# Designing a Minibinder for Flavodoxin

The target is a bacterial flavodoxin with this sequence: MARILIVYHSQTGNTEKMARAVEEGARGIENARVVLRKAGDASLDDLLQADGLAIGTPENFGYMSGMIKDFFDRTYVAAQDKVFRKPYVVFISAGNDGTGALNAIERIALGYKFKKVYEPVISKGRVTEEILARCRELGATLAGGCQMGIY

The starting binder has this sequence: DLEEAVKEFLKQFIDKLKDFKVYDKVERKIEKIFKIEDEEERNEKVQKLMRKVVRAIYTGVSLEELLN

A model of the two together, with the target as the first chain:
């Protein structure tokens, strides 16, 4: 039974809409267990128990939100050598292109030695139904691959 | 048996598409993939096949076109 952790921060609700769509897609996988956490509520134990991780943030000032950075700051040292190749995906709500937040998360993910398993979903401007469909695909892909043991 | 798990997993998604015309095509692709000796190459091809099936479900793109 694959355990999927979705960690996100949202201020205006845009990233939360995306996180709920990722959750919906992941829950569509038979026998997947999905844990949805706001970044401030996400723990090291949540991370260590997860078979796959989805990280969601708005892009604030060309970077990830402070709350997502705080999650990394609280878990990084203790997670070393315990999360090798853990599959992860990223979703971003941005007023612009979202690449600053994306690049920052991916740099930190290299330090954890996480494995990127699918392309990120980046919403530029309004969160559309097309973006939400891509978020459902993102969640289903993460959960499905973890359930099959192919990552 | 990983091959059987992959077949069962992808079948549940093909059933959701209600497109049984492509079922044999996907199954034959899985069988070819599992003749590959290199595990990393085999897993990468399974991931690509899974992504196509999942995309068809959530975006409405034809699975038959994705498989070509």
């Amino acid at each position: 039974m694959a355990r999927i952790l979705i960690v996100y921060h949202s201020q205006t609700g845009n990233t939360e809409k995306m996180a709920r769509a990722v959750e919906e897609g992941a829950r569509g996988i038979e026998n997947a267990r999905v844990v949805l956490r706001k970044a401030g509520d996400a723990s090291l134990d949540d991370l260590l128990q997860a078979d796959g991780l989805a990280i969601g943030t708005p892009e604030n000032f060309g970077y990830m939100s402070g709350m997502i950075k705080d999650f990394f700051d609280r878990t990084y040292v203790a997670a070393q050598d315990k999360v090798f190749r853990k599959p992860y995906v990223v979703f971003i709500s941005a007023g612009n292109d979202g690449t600053g937040a994306l690049n920052a998360i991916e740099r930190i993910a290299l330090g954890y030695k996480f494995k990127k398993v699918y392309e990120p979903v980046i919403s530029k401007g309004r969160v559309t139904e097309e973006i939400l469909a891509r978020c459902r695909e993102l969640g289903a892909t993460l959960a499905g691959g973890c359930q099959m043991g192919i990552y | 048996d990983l091959e059987e798990a992959v077949k069962e997993f992808l079948k549940q998604f093909i059933d959701k598409l209600k497109d049984f015309k492509v079922y044999d095509k996907v199954e034959r692709k899985i069988e070819k993939i599992f003749k590959i000796e290199d595990e990393e190459e085999r897993n990468e091809k399974v991931q690509k096949l899974m992504r196509k099936v999942v995309r068809a479900i959530y975006t409405g793109v034809s699975l038959e076109e994705l498989l070509n």

Every structure and outcome described here is a model's prediction, and none is an experimental result.

## 1. Val6Leu, Phe9Thr and Asn43Met

In the binder's first helix, Val6 rests against the target's Met148, and Phe9 against its Ile29, Gly144 and Met148. Asn43, in the third helix, grazes the target's Ile150. How would you characterise binding after Val6Leu, Phe9Thr and Asn43Met?

Predicted binding is severely impaired, and the binder has no reliable placement. Trading a broad aromatic ring for small, polar threonine is a plausible cause, but the three replacements cannot be separated.

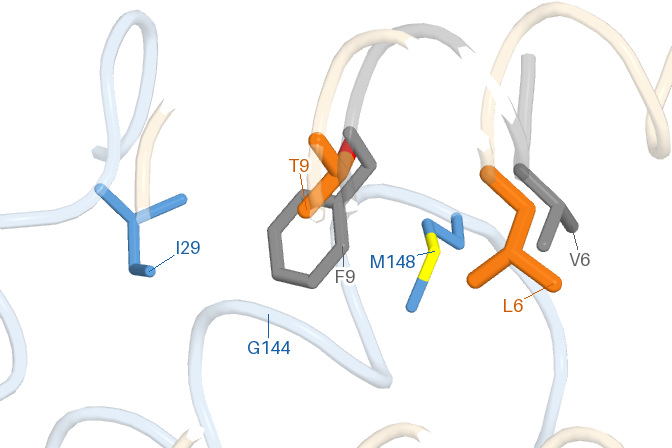
Phe9Thr and Val6Leu near the target's Ile29, Gly144 and Met148, with old side chains gray, new ones orange and target residues blue. In every panel, a dashed line is a polar contact in that particular model; only those that persist from model to model count as bonds in the text.

## 2. Val46Glu

The binder's Val46, in the third helix, touches the target's Met148 and Ile150. Consider Val46Glu: does it raise, lower or preserve binding?

It lowers predicted binding sharply, leaving no dependable pose. Glutamate probably pays to shed water beside these nonpolar side chains, which cannot compensate its charge.

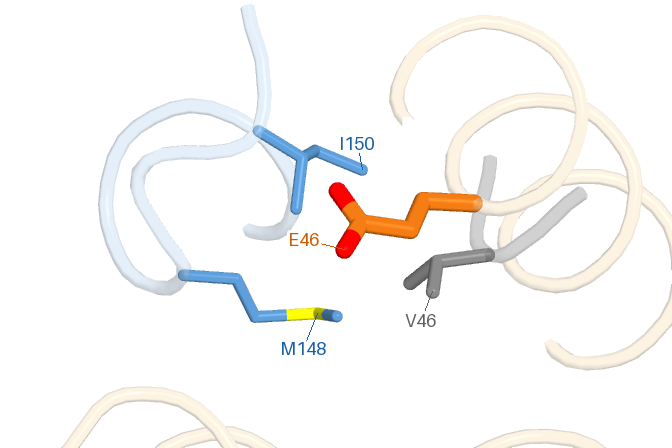
Val46Glu beside the target's Met148 and Ile150.

## 3. Val54Lys

Farther along the third helix, Val54 sits against Glu137 and Ala140 on a target helix. True or false: Val54Lys changes binding very little?

False; predicted binding deteriorates greatly, and the model cannot settle on a complex. The target's glutamate might seem a natural partner for lysine, but the site probably lacks room for a long, charged chain.

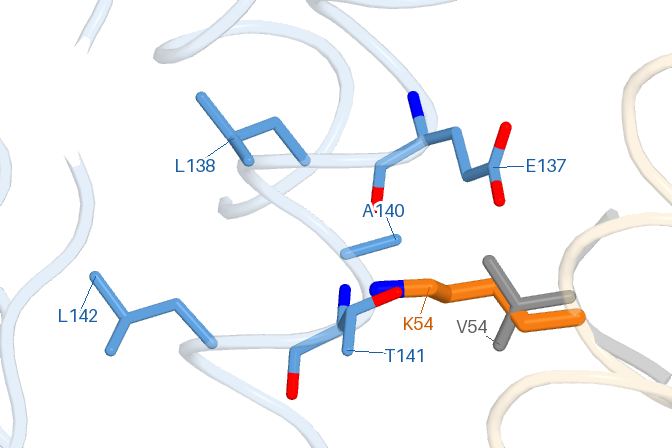
Val54Lys laid onto the earlier design's pose, with the target's Glu137, Ala140 and Thr141.

## 4. Leu2Asp

Near the binder's amino terminus, Leu2 only brushes the target's Met148 and Ile150. Does Leu2Asp impair binding?

No; predicted binding is left essentially intact. Asp2 makes no lasting contact and can presumably stay in water. Elsewhere, the binder's Gln47 gains hydrogen bonds to the target's Tyr151 and Val117 backbone, and its Arg51 gains a salt bridge to Glu119, without net benefit. The starting design remains the current lead.

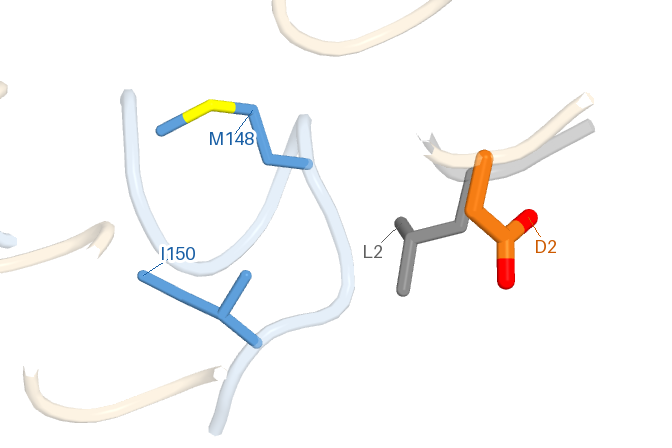
Leu2Asp near the target's Met148 and Ile150.

## 5. Arg51His

Arg51, in the binder's third helix, reaches a target loop, hydrogen-bonding to the Val117 backbone and leaning on Tyr118. What's the verdict on Arg51His?

Favorable: predicted binding is stronger, and this design becomes the current lead. His51 gives up the hydrogen bond, keeps Tyr118 and adds the target's Thr141. A compact ring may fit between loop and helix better than flexible arginine.

Other contacts shift too. The binder's Gln12 hydrogen-bonds to the target's Glu30 backbone, its Met50 reaches Ile150, and its Arg55 pairs with Glu119, while its Lys16 loses a bond to the Gly28 backbone.

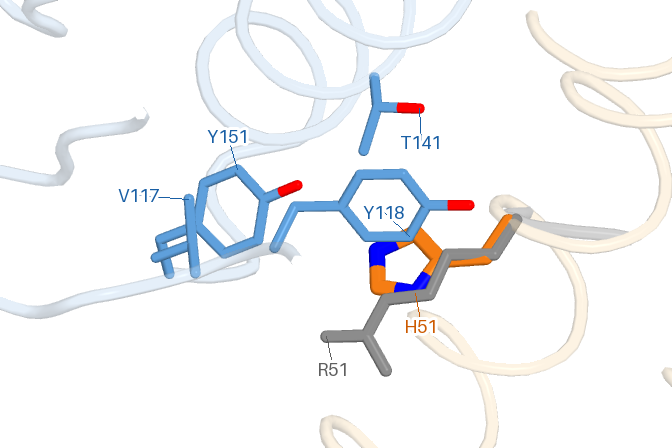
Arg51His among the target's Val117, Tyr118, Thr141 and Tyr151.

## 6. Val6Ala, Arg55Lys and Tyr58Asp

The binder's Val6 touches the target's Met148. In the third helix, Arg55 hydrogen-bonds to the target's Tyr118 and forms salt bridges with Glu119 and Glu137, though it lies near the like-charged Arg134. The binder's Tyr58 covers the target's Arg136, Glu137 and Ala140. How does binding fare with Val6Ala, Arg55Lys and Tyr58Asp?

It is predicted to be badly impaired, with no trustworthy pose. Aspartate removes a broad ring and brings negative charge toward the target's Glu137, making it a suspect, though this step does not isolate it.

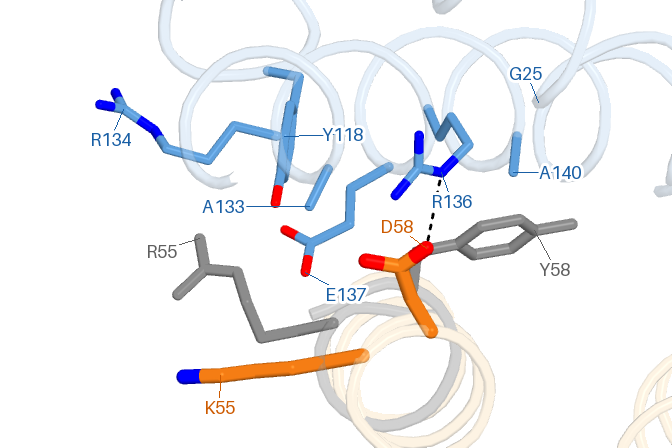
Tyr58Asp and Arg55Lys with the target's Tyr118, Arg134, Arg136, Glu137 and Ala140.

## 7. Gln12Lys

Gln12, in the binder's first helix, hydrogen-bonds to the backbone of Glu30 in a target loop. Does Gln12Lys raise, lower or preserve binding?

It lowers predicted binding. Lys12 does form a salt bridge with Glu30, and the binder's Phe9 reaches Gln147. However, the binder's Leu2, Val54 and Thr59 lose their contacts with Ile150, Ala140 and Glu137, respectively. An exposed salt bridge often earns little, and here it may not repay the lost packing.

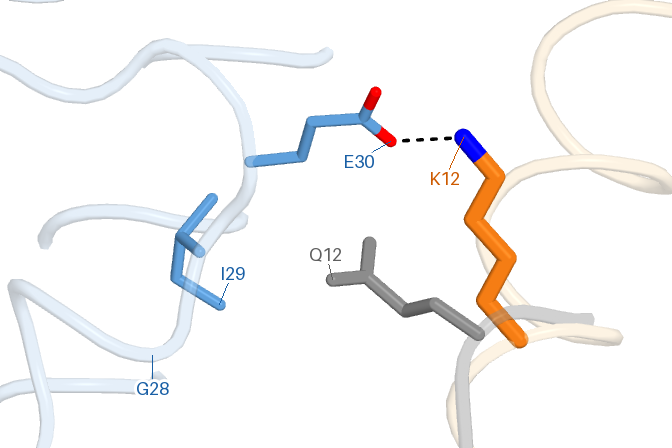
Gln12Lys beside the target's Gly28, Ile29 and Glu30.

## 8. Ala5Lys

Ala5, in the binder's first helix, just skims the target's Met148. True or false: Ala5Lys changes binding very little?

True, according to the prediction. Lys5 lightly touches the target's Gln147 and Met148, probably leaving its charge in water. The binder's Gln12 loses its hydrogen bond, and its Met50 and Val54 lose some packing, without evident cost. The current lead keeps Ala5.

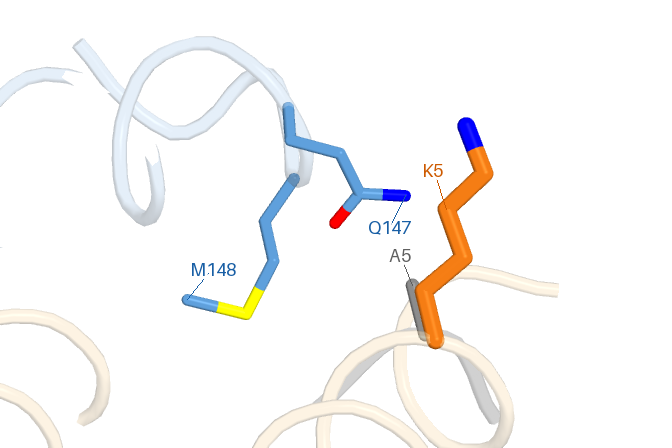
Ala5Lys near the target's Gln147 and Met148.

## 9. Val54Arg

In the current lead, Val54 still lies against the target's Glu137 and Ala140. Does Val54Arg impair binding?

Yes, predicted binding is heavily impaired, and no convincing complex emerges. Arginine fares like lysine, supporting the inference that this site cannot accommodate a long, charged side chain.

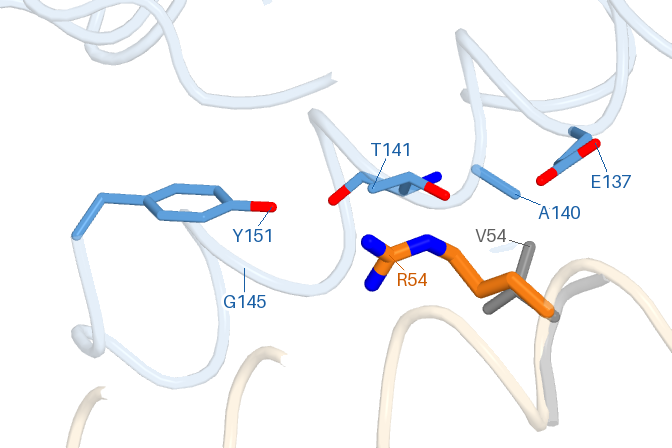
Val54Arg laid onto the earlier design's pose, with the target's Glu137, Ala140, Thr141 and Tyr151.

## 10. Val6Ala, Val54Ile and Arg55Lys

The binder's Val6 meets the target's Met148, and its Val54 meets Glu137 and Ala140. Its Arg55 bonds with the target's Tyr118, Glu119 and Glu137, close to Arg134. What's the verdict on Val6Ala, Val54Ile and Arg55Lys?

Favorable: binding is predicted to strengthen, and all three carry forward into the current lead. Ala6 only grazes Met148, while Ile54 keeps valine's contacts and adds the target's Thr141. Lys55 rests against Glu137, without arginine's bonds or its closeness to Arg134. The binder's Gln47 loses a hydrogen bond to the Ile150 backbone.

Fuller nonpolar packing and reduced repulsion could both help, but no replacement earns individual credit. Since Val6Ala and Arg55Lys also appear in step 6, suspicion there falls more heavily on Tyr58Asp.

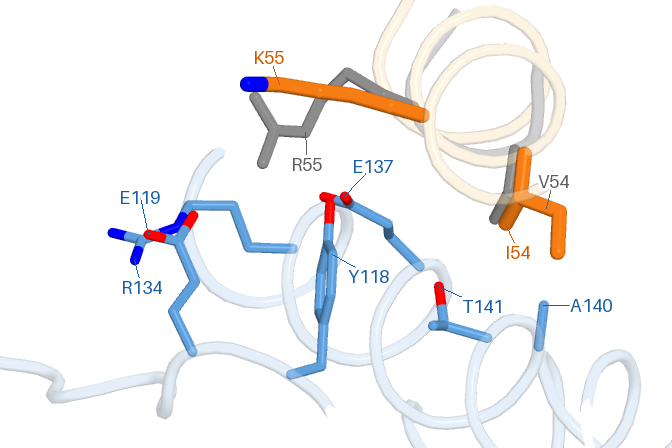
Arg55Lys and Val54Ile with the target's Tyr118, Glu119, Arg134, Glu137, Ala140 and Thr141.

## 11. Ala5Lys

In the current lead, the binder's Ala5 now sits directly against the target's Met148. How would you characterise binding with Ala5Lys in this setting?

Predicted binding is essentially unchanged. Lys5 maintains the contact, while the binder's Gln47 slips off the target's Ile150. Lysine's hydrocarbon stem can probably serve as well as alanine's methyl group, so long as its tip reaches water.

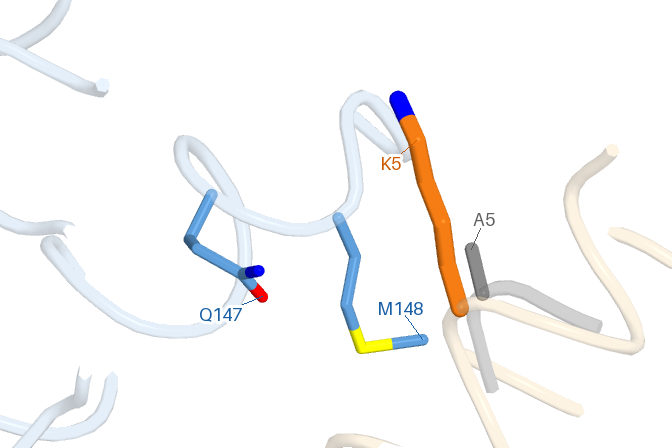
Ala5Lys alongside the target's Gln147 and Met148.

## 12. Ala5Ile

The current lead retains Ala5 against the target's Met148. Consider Ala5Ile: does it raise, lower or preserve binding?

It preserves predicted binding. Ile5 also touches Met148, and the binder's Phe9 gains contact with the target's Ile29. With alanine, lysine and isoleucine performing alike, position 5 seems to lie at the rim, where extra bulk earns little. Ala5 stays.

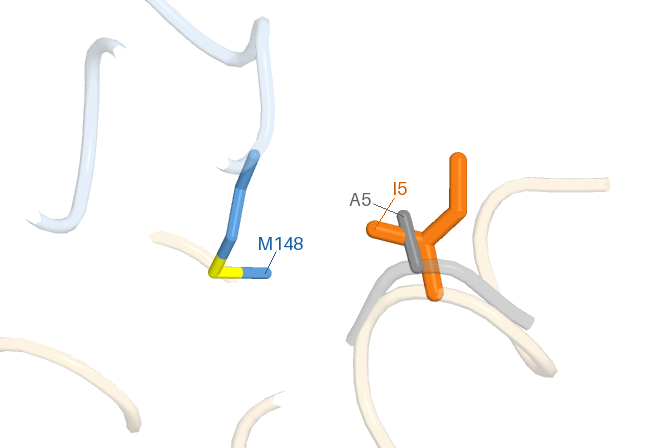
Ala5Ile against the target's Met148.

## 13. Ala5Asp, Phe13Met and Tyr58Gln

In the binder's first helix, Ala5 touches the target's Met148 and Phe13 its Ile29. The binder's Tyr58 spreads across the target's Gly25, Arg136, Glu137 and Ala140. True or false: Ala5Asp, Phe13Met and Tyr58Gln together change binding very little?

False; predicted binding deteriorates greatly. Asp5 makes no steady contact, whereas Met13 still reaches Ile29. Gln58 touches only Arg136, hydrogen-bonding to its backbone. Elsewhere, the binder's Phe9 and Lys16 gain contacts, while its Leu2 and Gln12 lose theirs. Losing tyrosine's broad coverage would fit both this result and step 6, but neither isolates position 58.

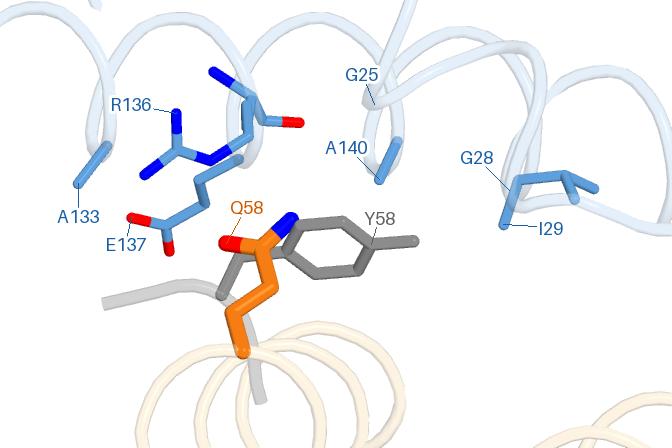
Tyr58Gln with the target's Gly25, Arg136, Glu137 and Ala140.

## 14. Phe9Tyr, His51Arg and Ile54Val

The binder's Phe9 covers the target's Gly144 and Met148. Its His51 touches Tyr118 and Thr141 and now hydrogen-bonds to Tyr151, while its Ile54 meets Glu137, Ala140 and Thr141. Do Phe9Tyr, His51Arg and Ile54Val impair binding?

Yes, severely in the prediction, which finds no reliable binding arrangement. Arg51 and Val54 are both compatible with a bound pose in the starting design, so the new tyrosine is a suspect, although the reversions may add to the loss.

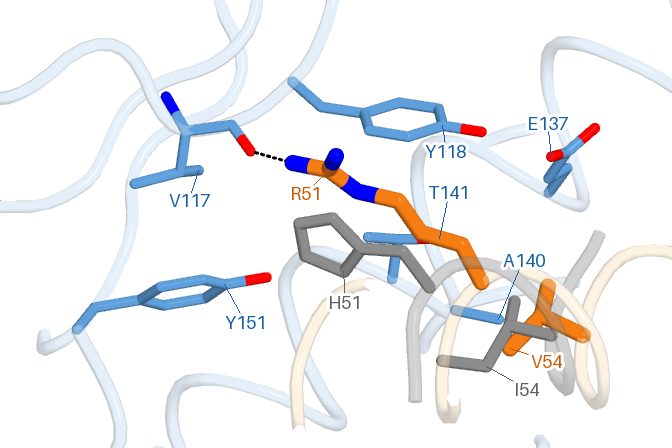
His51Arg and Ile54Val with the target's Tyr118, Glu137, Ala140, Thr141 and Tyr151.

## 15. Val46Glu

In the current lead, the binder's Val46 makes only glancing contact with the target's Ile150. What's the verdict on Val46Glu here?

Unfavorable: predicted binding is much weaker. This time a pose survives, with Glu46 pressed against Ile150. The binder's Phe9 and Gln47 gain contacts, but its Leu2 leaves Ile150 and its Ile54 leaves Thr141. As in step 2, charge beside a nonpolar patch is the likely problem. Even a lightly touching position can restrict the choice of side chain.

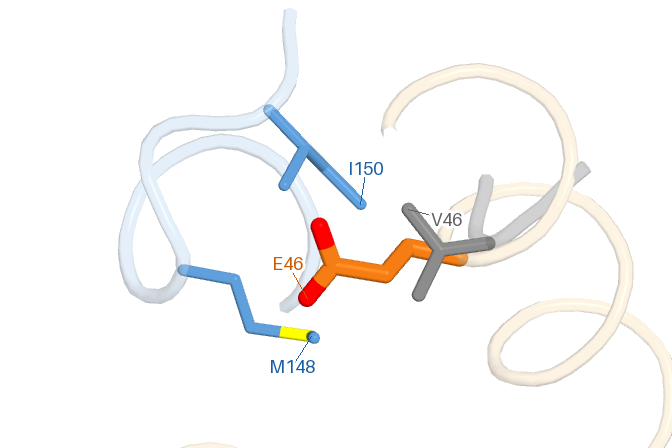
Val46Glu next to the target's Met148 and Ile150.

## 16. Phe9Tyr

The binder's Phe9 lies over the target's Gly144 and Met148, where glycine's lack of a side chain leaves room for a ring. How would you characterise binding with Phe9Tyr alone?

Predicted binding is greatly impaired. Tyr9 keeps those contacts and adds the target's Ile29 and Gln147, and the binder's Lys16 bonds to the Gly28 backbone. Yet the binder's Leu2, Ile54 and Lys55 all lose packing. The added hydroxyl may crowd the site or be buried without a partner, shifting the binder. This replacement alone could account for much of the loss in step 14.

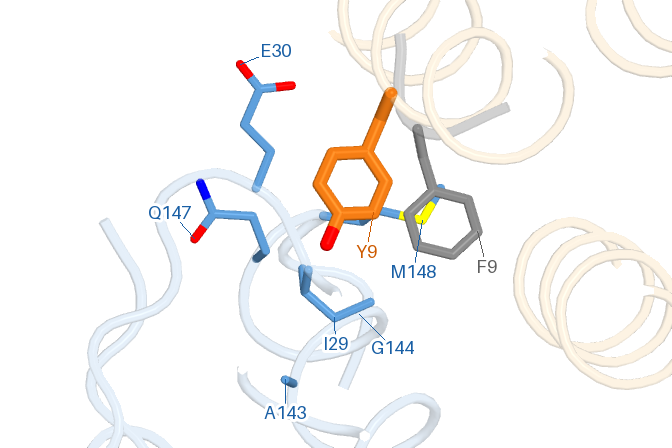
Phe9Tyr among the target's Ile29, Gly144, Gln147 and Met148.

## 17. Phe9Arg, Phe13Glu and Lys55Tyr

The binder's Phe9 contacts the target's Gly144 and Met148, its Phe13 contacts Ile29, and its Lys55 contacts Glu137. Do Phe9Arg, Phe13Glu and Lys55Tyr raise, lower or preserve binding?

They lower predicted binding drastically, and no credible pose remains. Replacing both phenylalanines with charged residues probably spoils the first helix's nonpolar face, though each replacement's share is unknown.

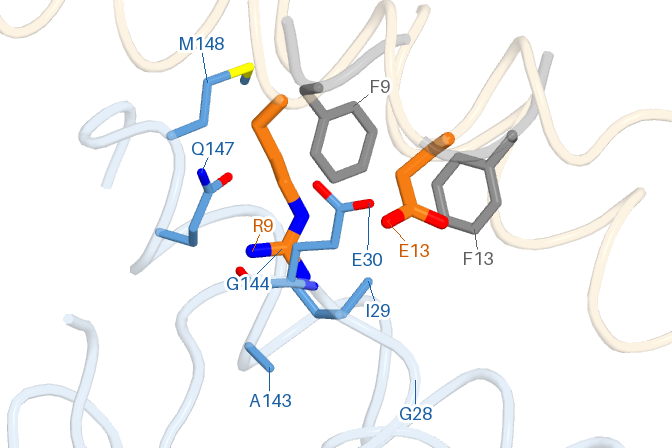
Phe9Arg and Phe13Glu laid onto the earlier design's pose, with the target's Ile29, Glu30, Gly144 and Met148.

## 18. Phe9Val

The current lead still has Phe9 against the target's Gly144 and Met148. True or false: Phe9Val changes binding very little?

False; predicted binding deteriorates steeply. Val9 touches Gly144, Gln147 and Met148, and the binder's Leu2, Leu10 and Phe13 find new contacts. However, its His51 loses the hydrogen bond to the target's Tyr151, and its Gln12 and Lys55 lose packing. Valine probably underfills the site and lets the binder shift. Taken with tyrosine, it suggests that this position needs phenylalanine's shape as well as its nonpolar character.

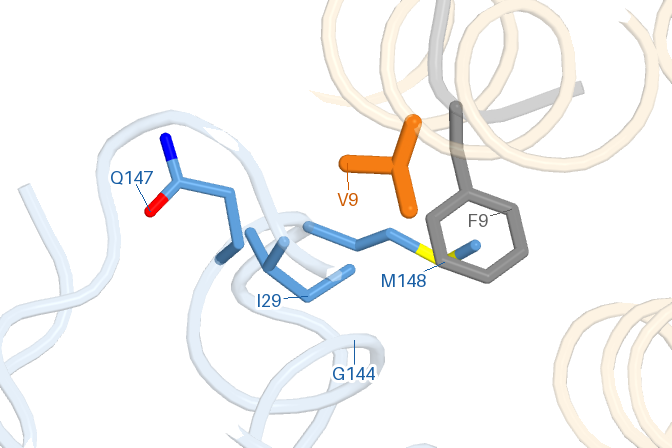
Phe9Val with the target's Ile29, Gly144, Gln147 and Met148.

## What this target wants from a binder

The best design overall comes from step 10 and carries Val6Ala, Arg51His, Val54Ile and Arg55Lys. It has a confidently modelled interface and is predicted to bind far better than the starting design.

Its sequence is: DLEEAAKEFLKQFIDKLKDFKVYDKVERKIEKIFKIEDEEERNEKVQKLMHKVIKAIYTGVSLEELLN

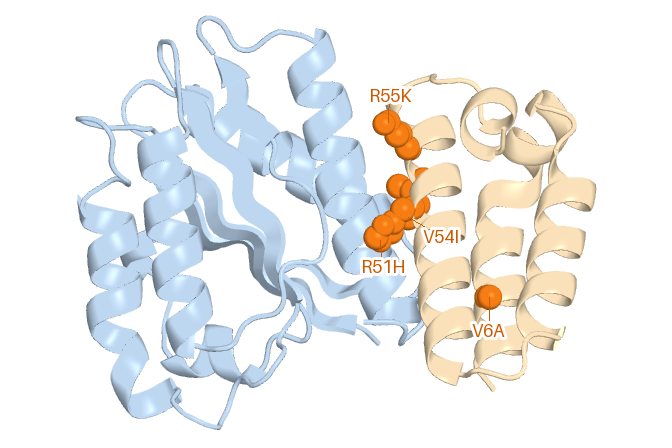
The whole final complex, with the target pale blue, the binder pale orange and side chains that differ from the start shown as orange spheres.

The predictions favor close, largely nonpolar packing by the binder's first and third helices along the target helix running through Glu137 to Met148. The first helix needs phenylalanine at position 9, over the target's Gly144 and Met148, supported by Phe13 against Ile29. Glutamine is preferred to lysine at binder position 12, while positions 2 and 5 tolerate the single replacements tried.

In the third helix, the predictions favor histidine at position 51, among the target's Tyr118, Thr141 and Tyr151, and a compact, branched hydrophobic residue at 54. The binder's Gln47 and Met50 add packing against the target's Ile150 and Met148, respectively. Tyr58 appears worth keeping for its broad coverage, though it is never changed alone. Ala6, Ile54 and Lys55 are supported as a set.

The predictions argue against glutamate at binder position 46, long positive side chains at 54, and tyrosine or valine at 9. On this surface, a new salt bridge or an extra contact seems to be worth little if it disturbs the fit elsewhere.